# Fitting a nanobody to a helical patch on an XRE-family regulator

How do you cover an oily patch of protein without burying its polar neighbours unpaired? That is the problem posed by this site on a Granulicella transcriptional regulator with an XRE-family helix-turn-helix domain. Nonpolar side chains from its helices lie beside charged groups and an exposed loop backbone. Structures and outcomes here are all computed, so the verdicts reflect predicted interface scores and no measured affinity.

The target sequence: MNDLRKRNSHAKPHQDVSTRFGQRIKELRTQRNLTQVGMAREFGINRSYISQLERGRKSVSLNTIEILALGLKLSIAELLSGI

The starting nanobody: QVQLQESGGGLVQPGGSLRLSCTASESDFIIYAIGWYRQISGKERELVARIIIVGNRTDYSDSVKGRFTITRDNTKNTVYLQMNSLKRGDTAVYYCNAVGFDDSGLTDIWGQGTQVTVSS

Backbone model:
């Protein structure tokens, strides 16, 4: 069995950074049992923005990354890990 | 673009109370801090009270501590300033302010201001 050749159904090779970042944010949010609405309320971010971000539709600023890291209780380095 | 809608100002006697509200419109603007500044006639705007959204931390100027309380209803994107034990020196135009960012960078958004007059 070629275990190393199977792909995660949630990842695609050659995805752009915005898509990979969005997937990372969705993973971190769901691990914490946060809905998009709950995250919006706690982070001061519009829910529609979170939805678009998770689908790779947003280019985020360093300020946005910091707000996300603070709300998720991560360092910026840990937030960006594996991207 | 985010807009701030303020209400609740008016005329009140010394020792009285007022409650201001400020609602931020739905937008892609990410709010870092939201609160109230005031401008006493002839002076520059000064901080009254604010909430830093992540962590729900509050800051108050020394002149209002113990008398004013800022709270947030995150289900309505609204902040309230409860002003108790009002003094003549609290007479000012009160401005809602949101500090945050969008694709263009960090910026302040200001409400139009509401007059609070403390007079007998």
């Amino acid at each position: 069995m070629n275990d190393l050749r199977k792909r995660n159904s949630h990842a695609k090779p050659h995805q752009d950074v915005s898509t990979r970042f969005g997937q990372r944010i969705k993973e971190l949010r769901t691990q914490r049992n946060l809905t998009q609405v709950g995250m919006a309320r706690e982070f001061g971010i519009n829910r529609s923005y979170i939805s678009q971000l998770e689908r790779g539709r947003k280019s985020v600023s360093l300020n946005t990354i910091e707000i996300l890291a603070l709300g998720l209780k991560l360092s910026i380095a840990e937030l960006l890990s594996g991207i | 673009q985010v807009q701030l809608q303020e209400s609740g100002g008016g005329l009140v006697q010394p020792g009285g109370s007022l409650r201001l509200s400020c609602t931020a419109s739905e937008s892609d603007f990410i709010i870092y801090a939201i609160g109230w500044y005031r401008q006493i006639s002839g002076k520059e705007r000064e901080l009254v009270a604010r909430i830093i959204i992540v962590g729900n931390r509050t800051d108050y100027s020394d002149s209002v501590k113990g008398r004013f309380t800022i709270t947030r209803d995150n289900t309505k994107n609204t902040v309230y300033l409860q002003m108790n034990s009002l003094k003549r020196g609290d007479t000012a135009v009160y401005y809602c302010n949101a500090v945050g960012f969008d694709d263009s960078g960090l910026t302040d958004i200001w409400g139009q201001g509401t007059q609070v007059t403390v007079s007998s």

Numbering runs sequentially along each chain, without an antibody scheme, and all mutations are in the nanobody.

At the start, the nanobody's Ile30, Ile53, Val54 and Phe101 lie against a surface formed by the target's Phe43, Ile45, Asn63, Thr64, Ile67 and Leu70. Nearby, the nanobody's Glu26, Asp28, Ile31 and Arg72 make polar contacts. Each variant is built on the current lead, the best design so far, and compared with it.

## CDR3 and the neighbouring strand

What does Gly100Val/Ser104Phe do to the starting design? The modelled interface deteriorates sharply. Neither original CDR3 residue has a stable contact with the target, and the variant has no reliable binding pose. Glycine allows backbone angles that valine resists, so the loop carrying Phe101 may be distorted, although the two mutations cannot be separated here.

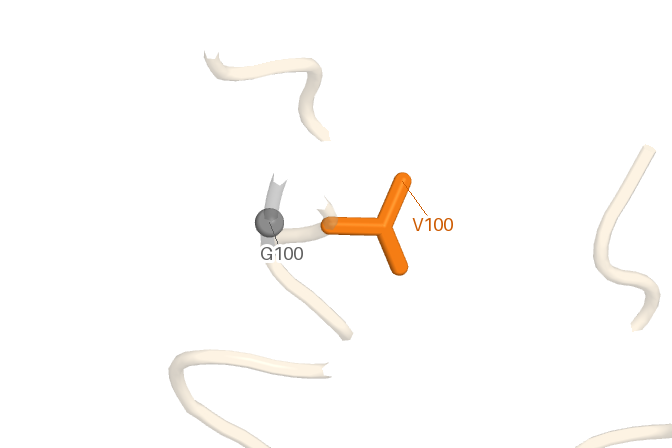
Gly100Val, with the old side chain in gray and the new in orange; target residues, blue in these close-ups, are too distant to appear here. Dashes in these pictures mark polar contacts in a single prediction; the description keeps to bonds found in a majority of the models.

How does Ala33Pro/Val99Gln fare? It is predicted to be strongly deleterious. Again, neither original residue steadily touches the target, yet the variant cannot be placed with confidence. Proline removes a backbone hydrogen-bond donor and glutamine adds a polar group, so either might disturb the footing of the binding loops. The starting design stays.

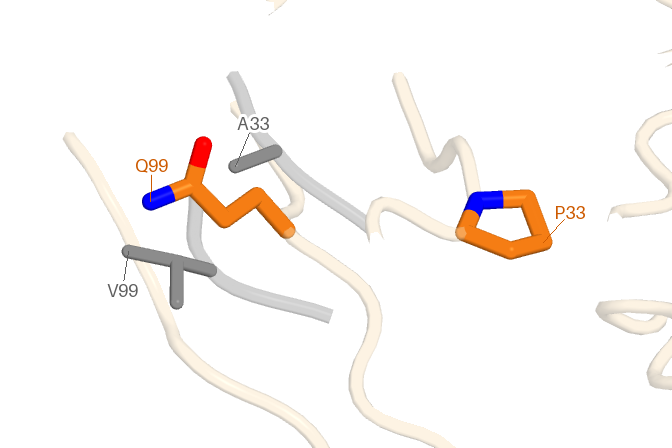
Val99Gln and Ala33Pro, laid onto the earlier design's pose, with no target residue near enough to draw.

## CDR2 and its partners

What comes of Gly55Leu/Leu106Val? The modelled interface improves greatly. Gly55 has no lasting contact, whereas Leu55 rests against the target's Leu70. The nanobody's Ile53 also gains contact with the target's Gly44, and its Val54 with the target's Ile67. Position 106 only grazes the target's Asn63, before and after. Wider nonpolar cover by CDR2 is a plausible explanation, though neither mutation is tested alone. Both carry forward in the new lead.

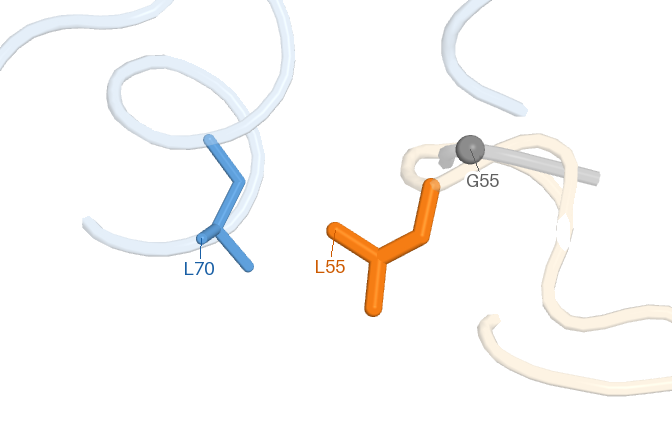
Gly55Leu beside the target's Leu70.

Does Phe29Met/Ile53Tyr help or hurt? This variant is far inferior by the score. Met29 skims the target's Gly44 as Phe29 does, and Tyr53 keeps the contact that Ile53 makes with the same glycine. Elsewhere, however, the nanobody's Phe101 loses the target's Thr64. A larger ring might shift how the nanobody sits, but these contacts do little to explain so large a drop.

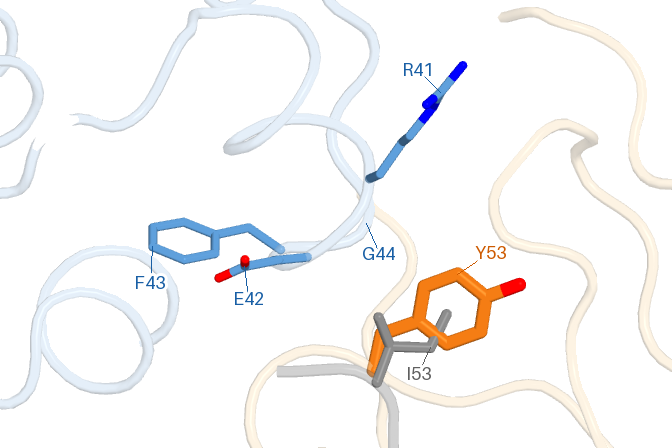
Ile53Tyr near the target's Arg41, Glu42, Phe43 and Gly44.

And Ile53Tyr/Phe101Asn? It is expected to be a much weaker binder, and no dependable pose emerges. In the current lead, Ile53 meets the target's Gly44 while Phe101 spreads over its Asn63, Thr64 and Ile67. A small polar amide is probably a poor substitute for that ring, though Tyr53 may share the blame.

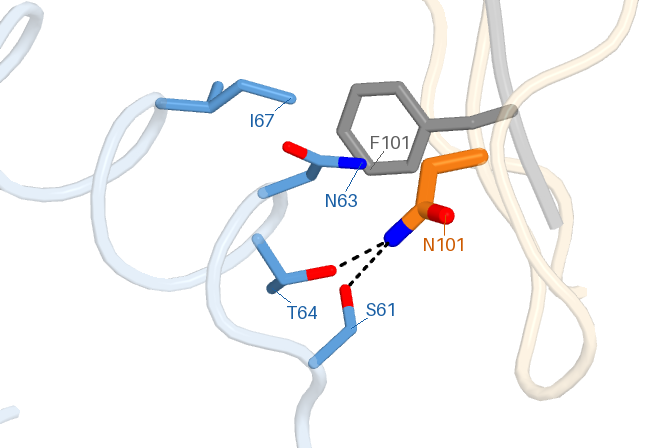
Phe101Asn with the target's Ser61, Asn63, Thr64 and Ile67.

What happens with Glu26Val/Ile53Gly? The prediction is strongly deleterious, with the nanobody's placement left uncertain. Glu26 only brushes the target's Asn46 in this lead, but valine gives up any side-chain hydrogen bond there. Glycine removes the Ile53 side chain that lies by the target's Gly44, and may loosen CDR2 too. The lead keeps both original residues.

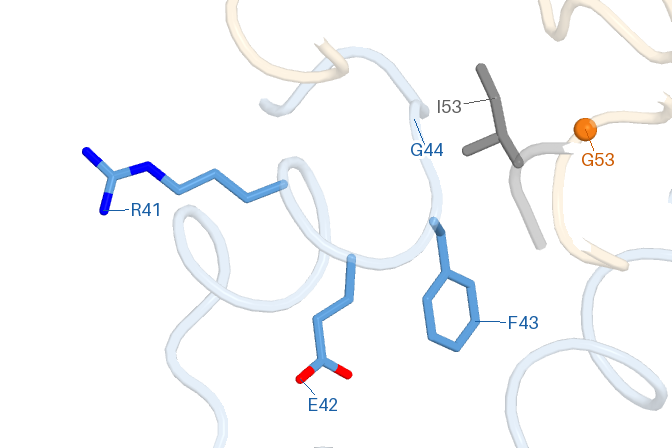
Ile53Gly near the target's Arg41, Glu42, Phe43 and Gly44.

## CDR1 and CDR3

Where does Ile30Leu/Phe101Leu leave the design? The modelled interface deteriorates markedly. Ile30 touches the target's Ile45, Tyr49, Thr64 and Ile67, and Leu30 keeps all of these except Ile67. Leu101 retains the target's Asn63 and Ile67 but loses Thr64. Both replacements are still hydrophobic, which suggests that shape matters: leucine branches farther from the backbone than isoleucine and lacks phenylalanine's broad face.

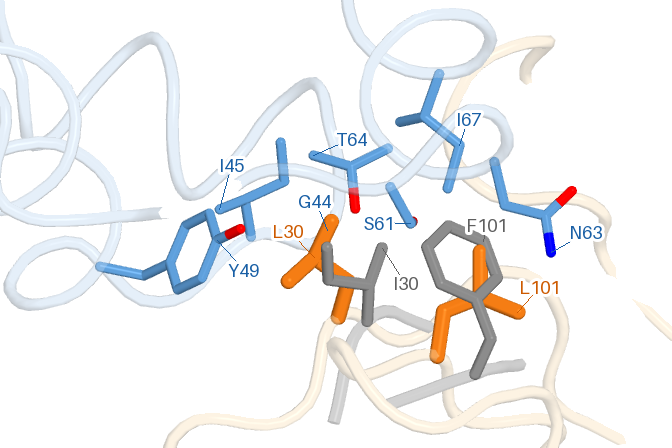
Ile30Leu and Phe101Leu among the target's Gly44, Ile45, Tyr49, Ser61, Asn63, Thr64 and Ile67.

What about Phe29Asp/Ser104Phe? This variant is superior by the score and becomes the current lead, with both mutations kept. The contacts do not explain why. Asp29, like Phe29, hardly reaches the target's Gly44, and position 104 still has no steady partner. The nanobody's Ile30 even loses the target's Tyr49, and its Phe101 loses Thr64, so that loss need not be costly in itself. Phe104 is evidently tolerated here, which points suspicion at Gly100Val in the first variant, though the backgrounds differ.

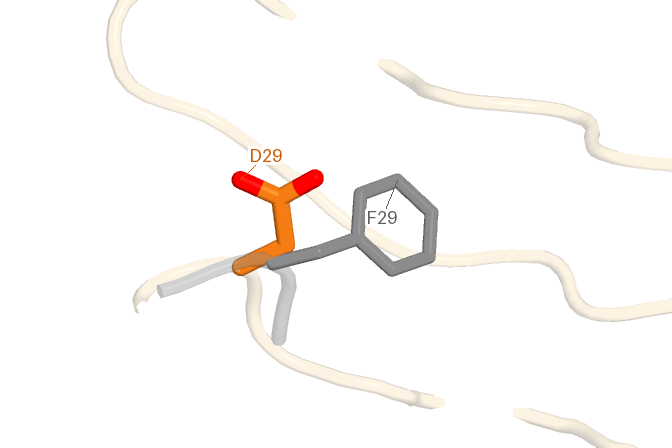
Phe29Asp, with no target residue close enough to be shown.

## The surface around the target's Phe43, Ile67 and Leu70

How does the design respond to Val54Ala/Phe101Pro? It is expected to bind far more weakly, and the model settles on no trustworthy pose. Val54 contacts the target's Phe43, Ile67 and Leu70, while Phe101 contacts its Asn63 and Ile67. Alanine has less reach, and proline trades the aromatic ring for a backbone constraint. Together they probably uncover much of the patch.

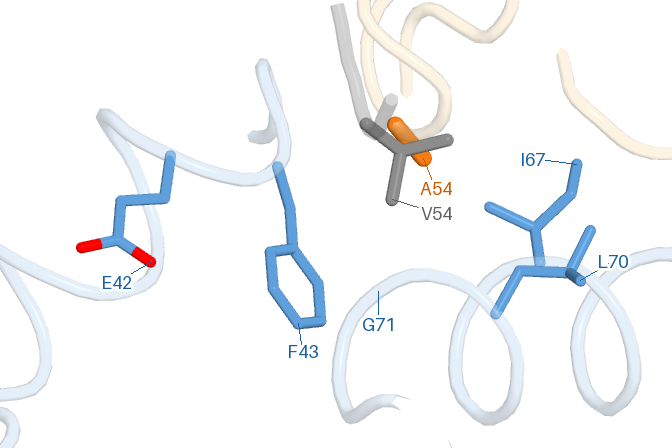
Val54Ala facing the target's Glu42, Phe43, Ile67, Leu70 and Gly71.

What is the effect of Ile30Leu/Leu55Tyr? The result is much inferior by the score, with no convincing pose. Ile30 now sits against the target's Ile45, Thr64 and Ile67, whereas Leu55 has only a glancing contact with its Leu70. Leucine at 30 again accompanies a large decline, consistent with a preference for isoleucine's shape, but the bulkier Tyr55 could also contribute.

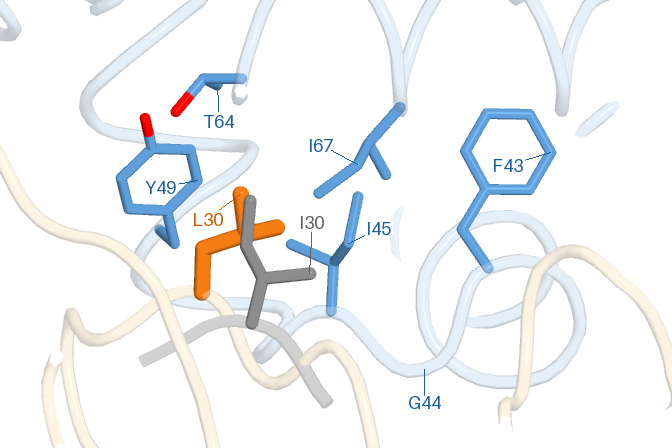
Ile30Leu with the target's Phe43, Gly44, Ile45, Tyr49, Thr64 and Ile67.

Is Tyr32Gly/Leu55Ser a gain or a loss? The pair is predicted to be highly deleterious and leaves the binding mode unresolved. In the current lead, Tyr32 leans on the target's Ile67 and Leu55 skirts its Leu70. Glycine removes the ring entirely and serine is short and polar, so both plausibly strip cover from these nonpolar side chains.

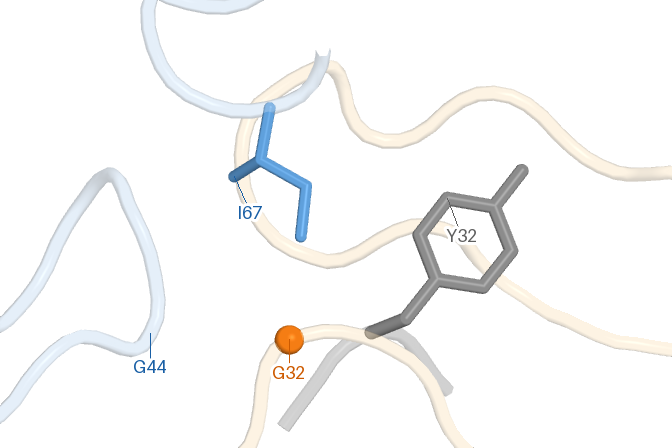
Tyr32Gly beside the target's Gly44 and Ile67.

What follows from Asp29Glu/Ile53Tyr? The modelled interface deteriorates steeply. Glu29 stays as marginal to the target's Gly44 as Asp29, and Tyr53 still lies against that glycine, so the contacts offer no explanation. Tyr53 has now fared badly alongside three different mutations, making it the likely common cause, though it is never tested alone.

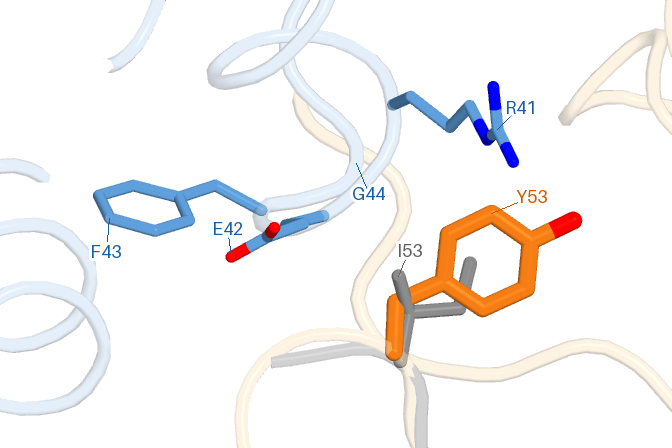
Ile53Tyr alongside the target's Arg41, Glu42, Phe43 and Gly44.

How do the aromatic rings of Val54Phe/Leu55Phe perform? A much weaker binder is expected, and its position on the target is uncertain. Val54 already reaches the target's Phe43, Ile67 and Leu70, with Leu55 at the fringe of Leu70. Phenylalanine suits that surface chemically, but adjacent rings may be too bulky for the space.

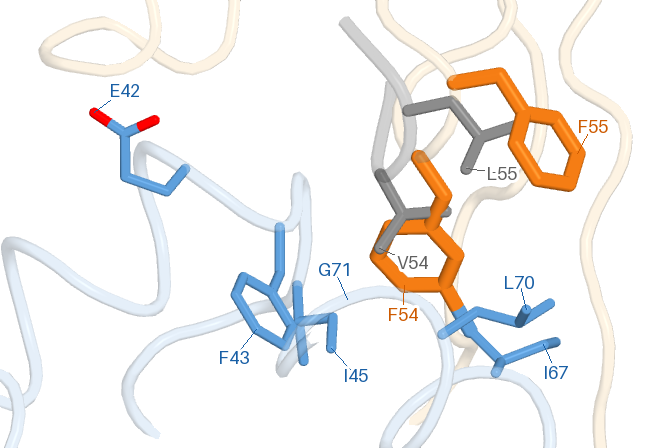
Val54Phe and Leu55Phe with the target's Glu42, Phe43, Ile45, Ile67, Leu70 and Gly71.

What does Val54Thr/Phe101Leu bring? It falls far below the current lead by the score and yields no credible pose. Threonine resembles valine in shape but would bring a hydroxyl to the target's Phe43, Ile67 and Leu70, whose side chains cannot hydrogen-bond with it. Leu101 also offers less surface to the target's Asn63 and Ile67. Either could be responsible.

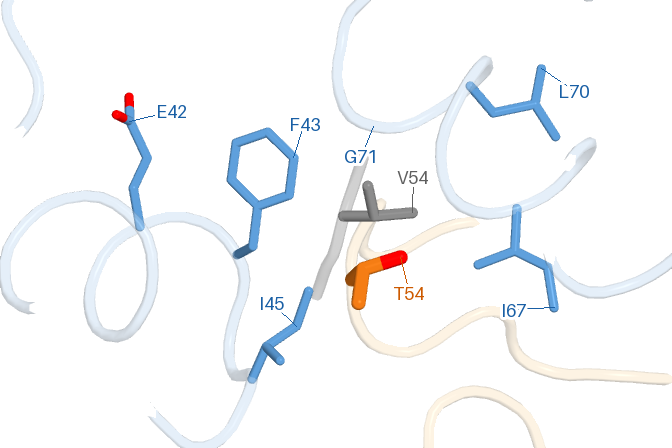
Val54Thr near the target's Glu42, Phe43, Ile45, Ile67, Leu70 and Gly71.

How does Ile30Phe/Tyr32Arg compare? This combination is predicted to be severely deleterious, and the model cannot place it reliably. Both original residues touch the target's Ile67, and Ile30 also meets its Ile45 and Thr64. Phenylalanine may crowd that space, while arginine would put a charge beside a nonpolar side chain.

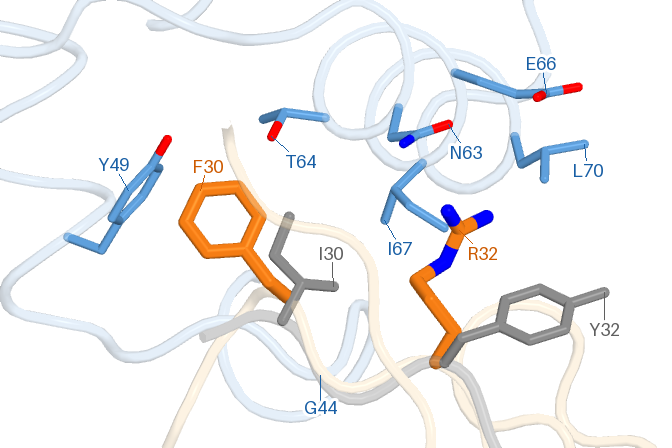
Ile30Phe and Tyr32Arg laid onto the earlier design's pose, near the target's Gly44, Tyr49, Asn63, Thr64, Glu66, Ile67 and Leu70.

What does Ile30Val/Val54Ile do? The modelled interface deteriorates, clearly but less drastically. The shorter Val30 keeps the target's Ile45 and Ile67 but loses Thr64. Ile54 retains the target's Phe43, Ile67 and Leu70 and adds Gly71. Keeping nonpolar, beta-branched side chains may be what preserves the pose, but the added contact does not make the pair an improvement, and the lead stands.

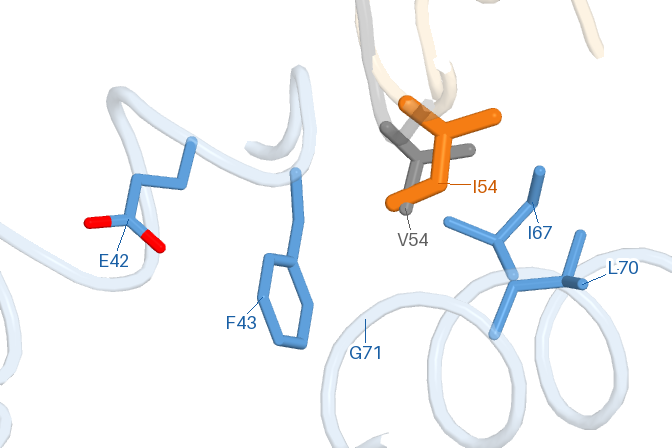
Val54Ile with the target's Glu42, Phe43, Ile67, Leu70 and Gly71.

## What this target wants from a binder

The best design carries Phe29Asp/Gly55Leu/Ser104Phe/Leu106Val. It is far superior to the start by the score, and its interface is predicted with confidence.

Its sequence: QVQLQESGGGLVQPGGSLRLSCTASESDDIIYAIGWYRQISGKERELVARIIIVLNRTDYSDSVKGRFTITRDNTKNTVYLQMNSLKRGDTAVYYCNAVGFDDFGVTDIWGQGTQVTVSS

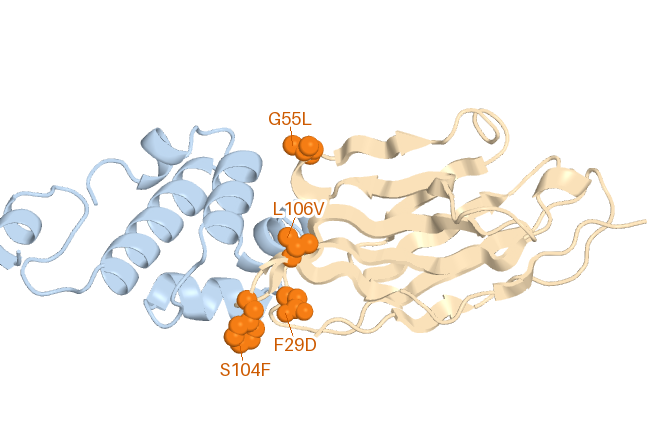
The whole final complex, with the target in pale blue, the nanobody in pale orange and side chains that differ from the start as orange spheres.

The predictions favor closely fitted nonpolar cover around the target's Ile67. On the nanobody, that means isoleucine at 30, also reaching the target's Ile45 and Thr64; a compact valine at 54, also reaching its Phe43 and Leu70; and aromatic rings at 32 and 101. Isoleucine is preferred at 53, against the target's Gly44. Leucine at 55 belongs to the largest gain, although its contact with the target's Leu70 ends up faint.

The favored design also keeps its polar rim, which these variants scarcely probe. The nanobody's Glu26 hydrogen-bonds to the target's Asn46, and its Asp28 forms a salt bridge with the target's Lys58 while lying against Tyr49. Its Ile31 pairs backbone to backbone with the target's Gly44. From the framework, Arg72 hydrogen-bonds to the backbone of the target's Arg41, and Asn74 and Thr75 rest against that residue.

Because the mutations come in pairs, preferences at single positions remain inferences. Still, the predictions argue against extra rings at nanobody positions 30 and 53 to 55, polar or much smaller side chains over the oily patch, and likely backbone strain at 33 or 100. Even leucine at 30 or 101 appears only in disfavored variants, so a hydrophobic side chain seems to need the matching shape as well.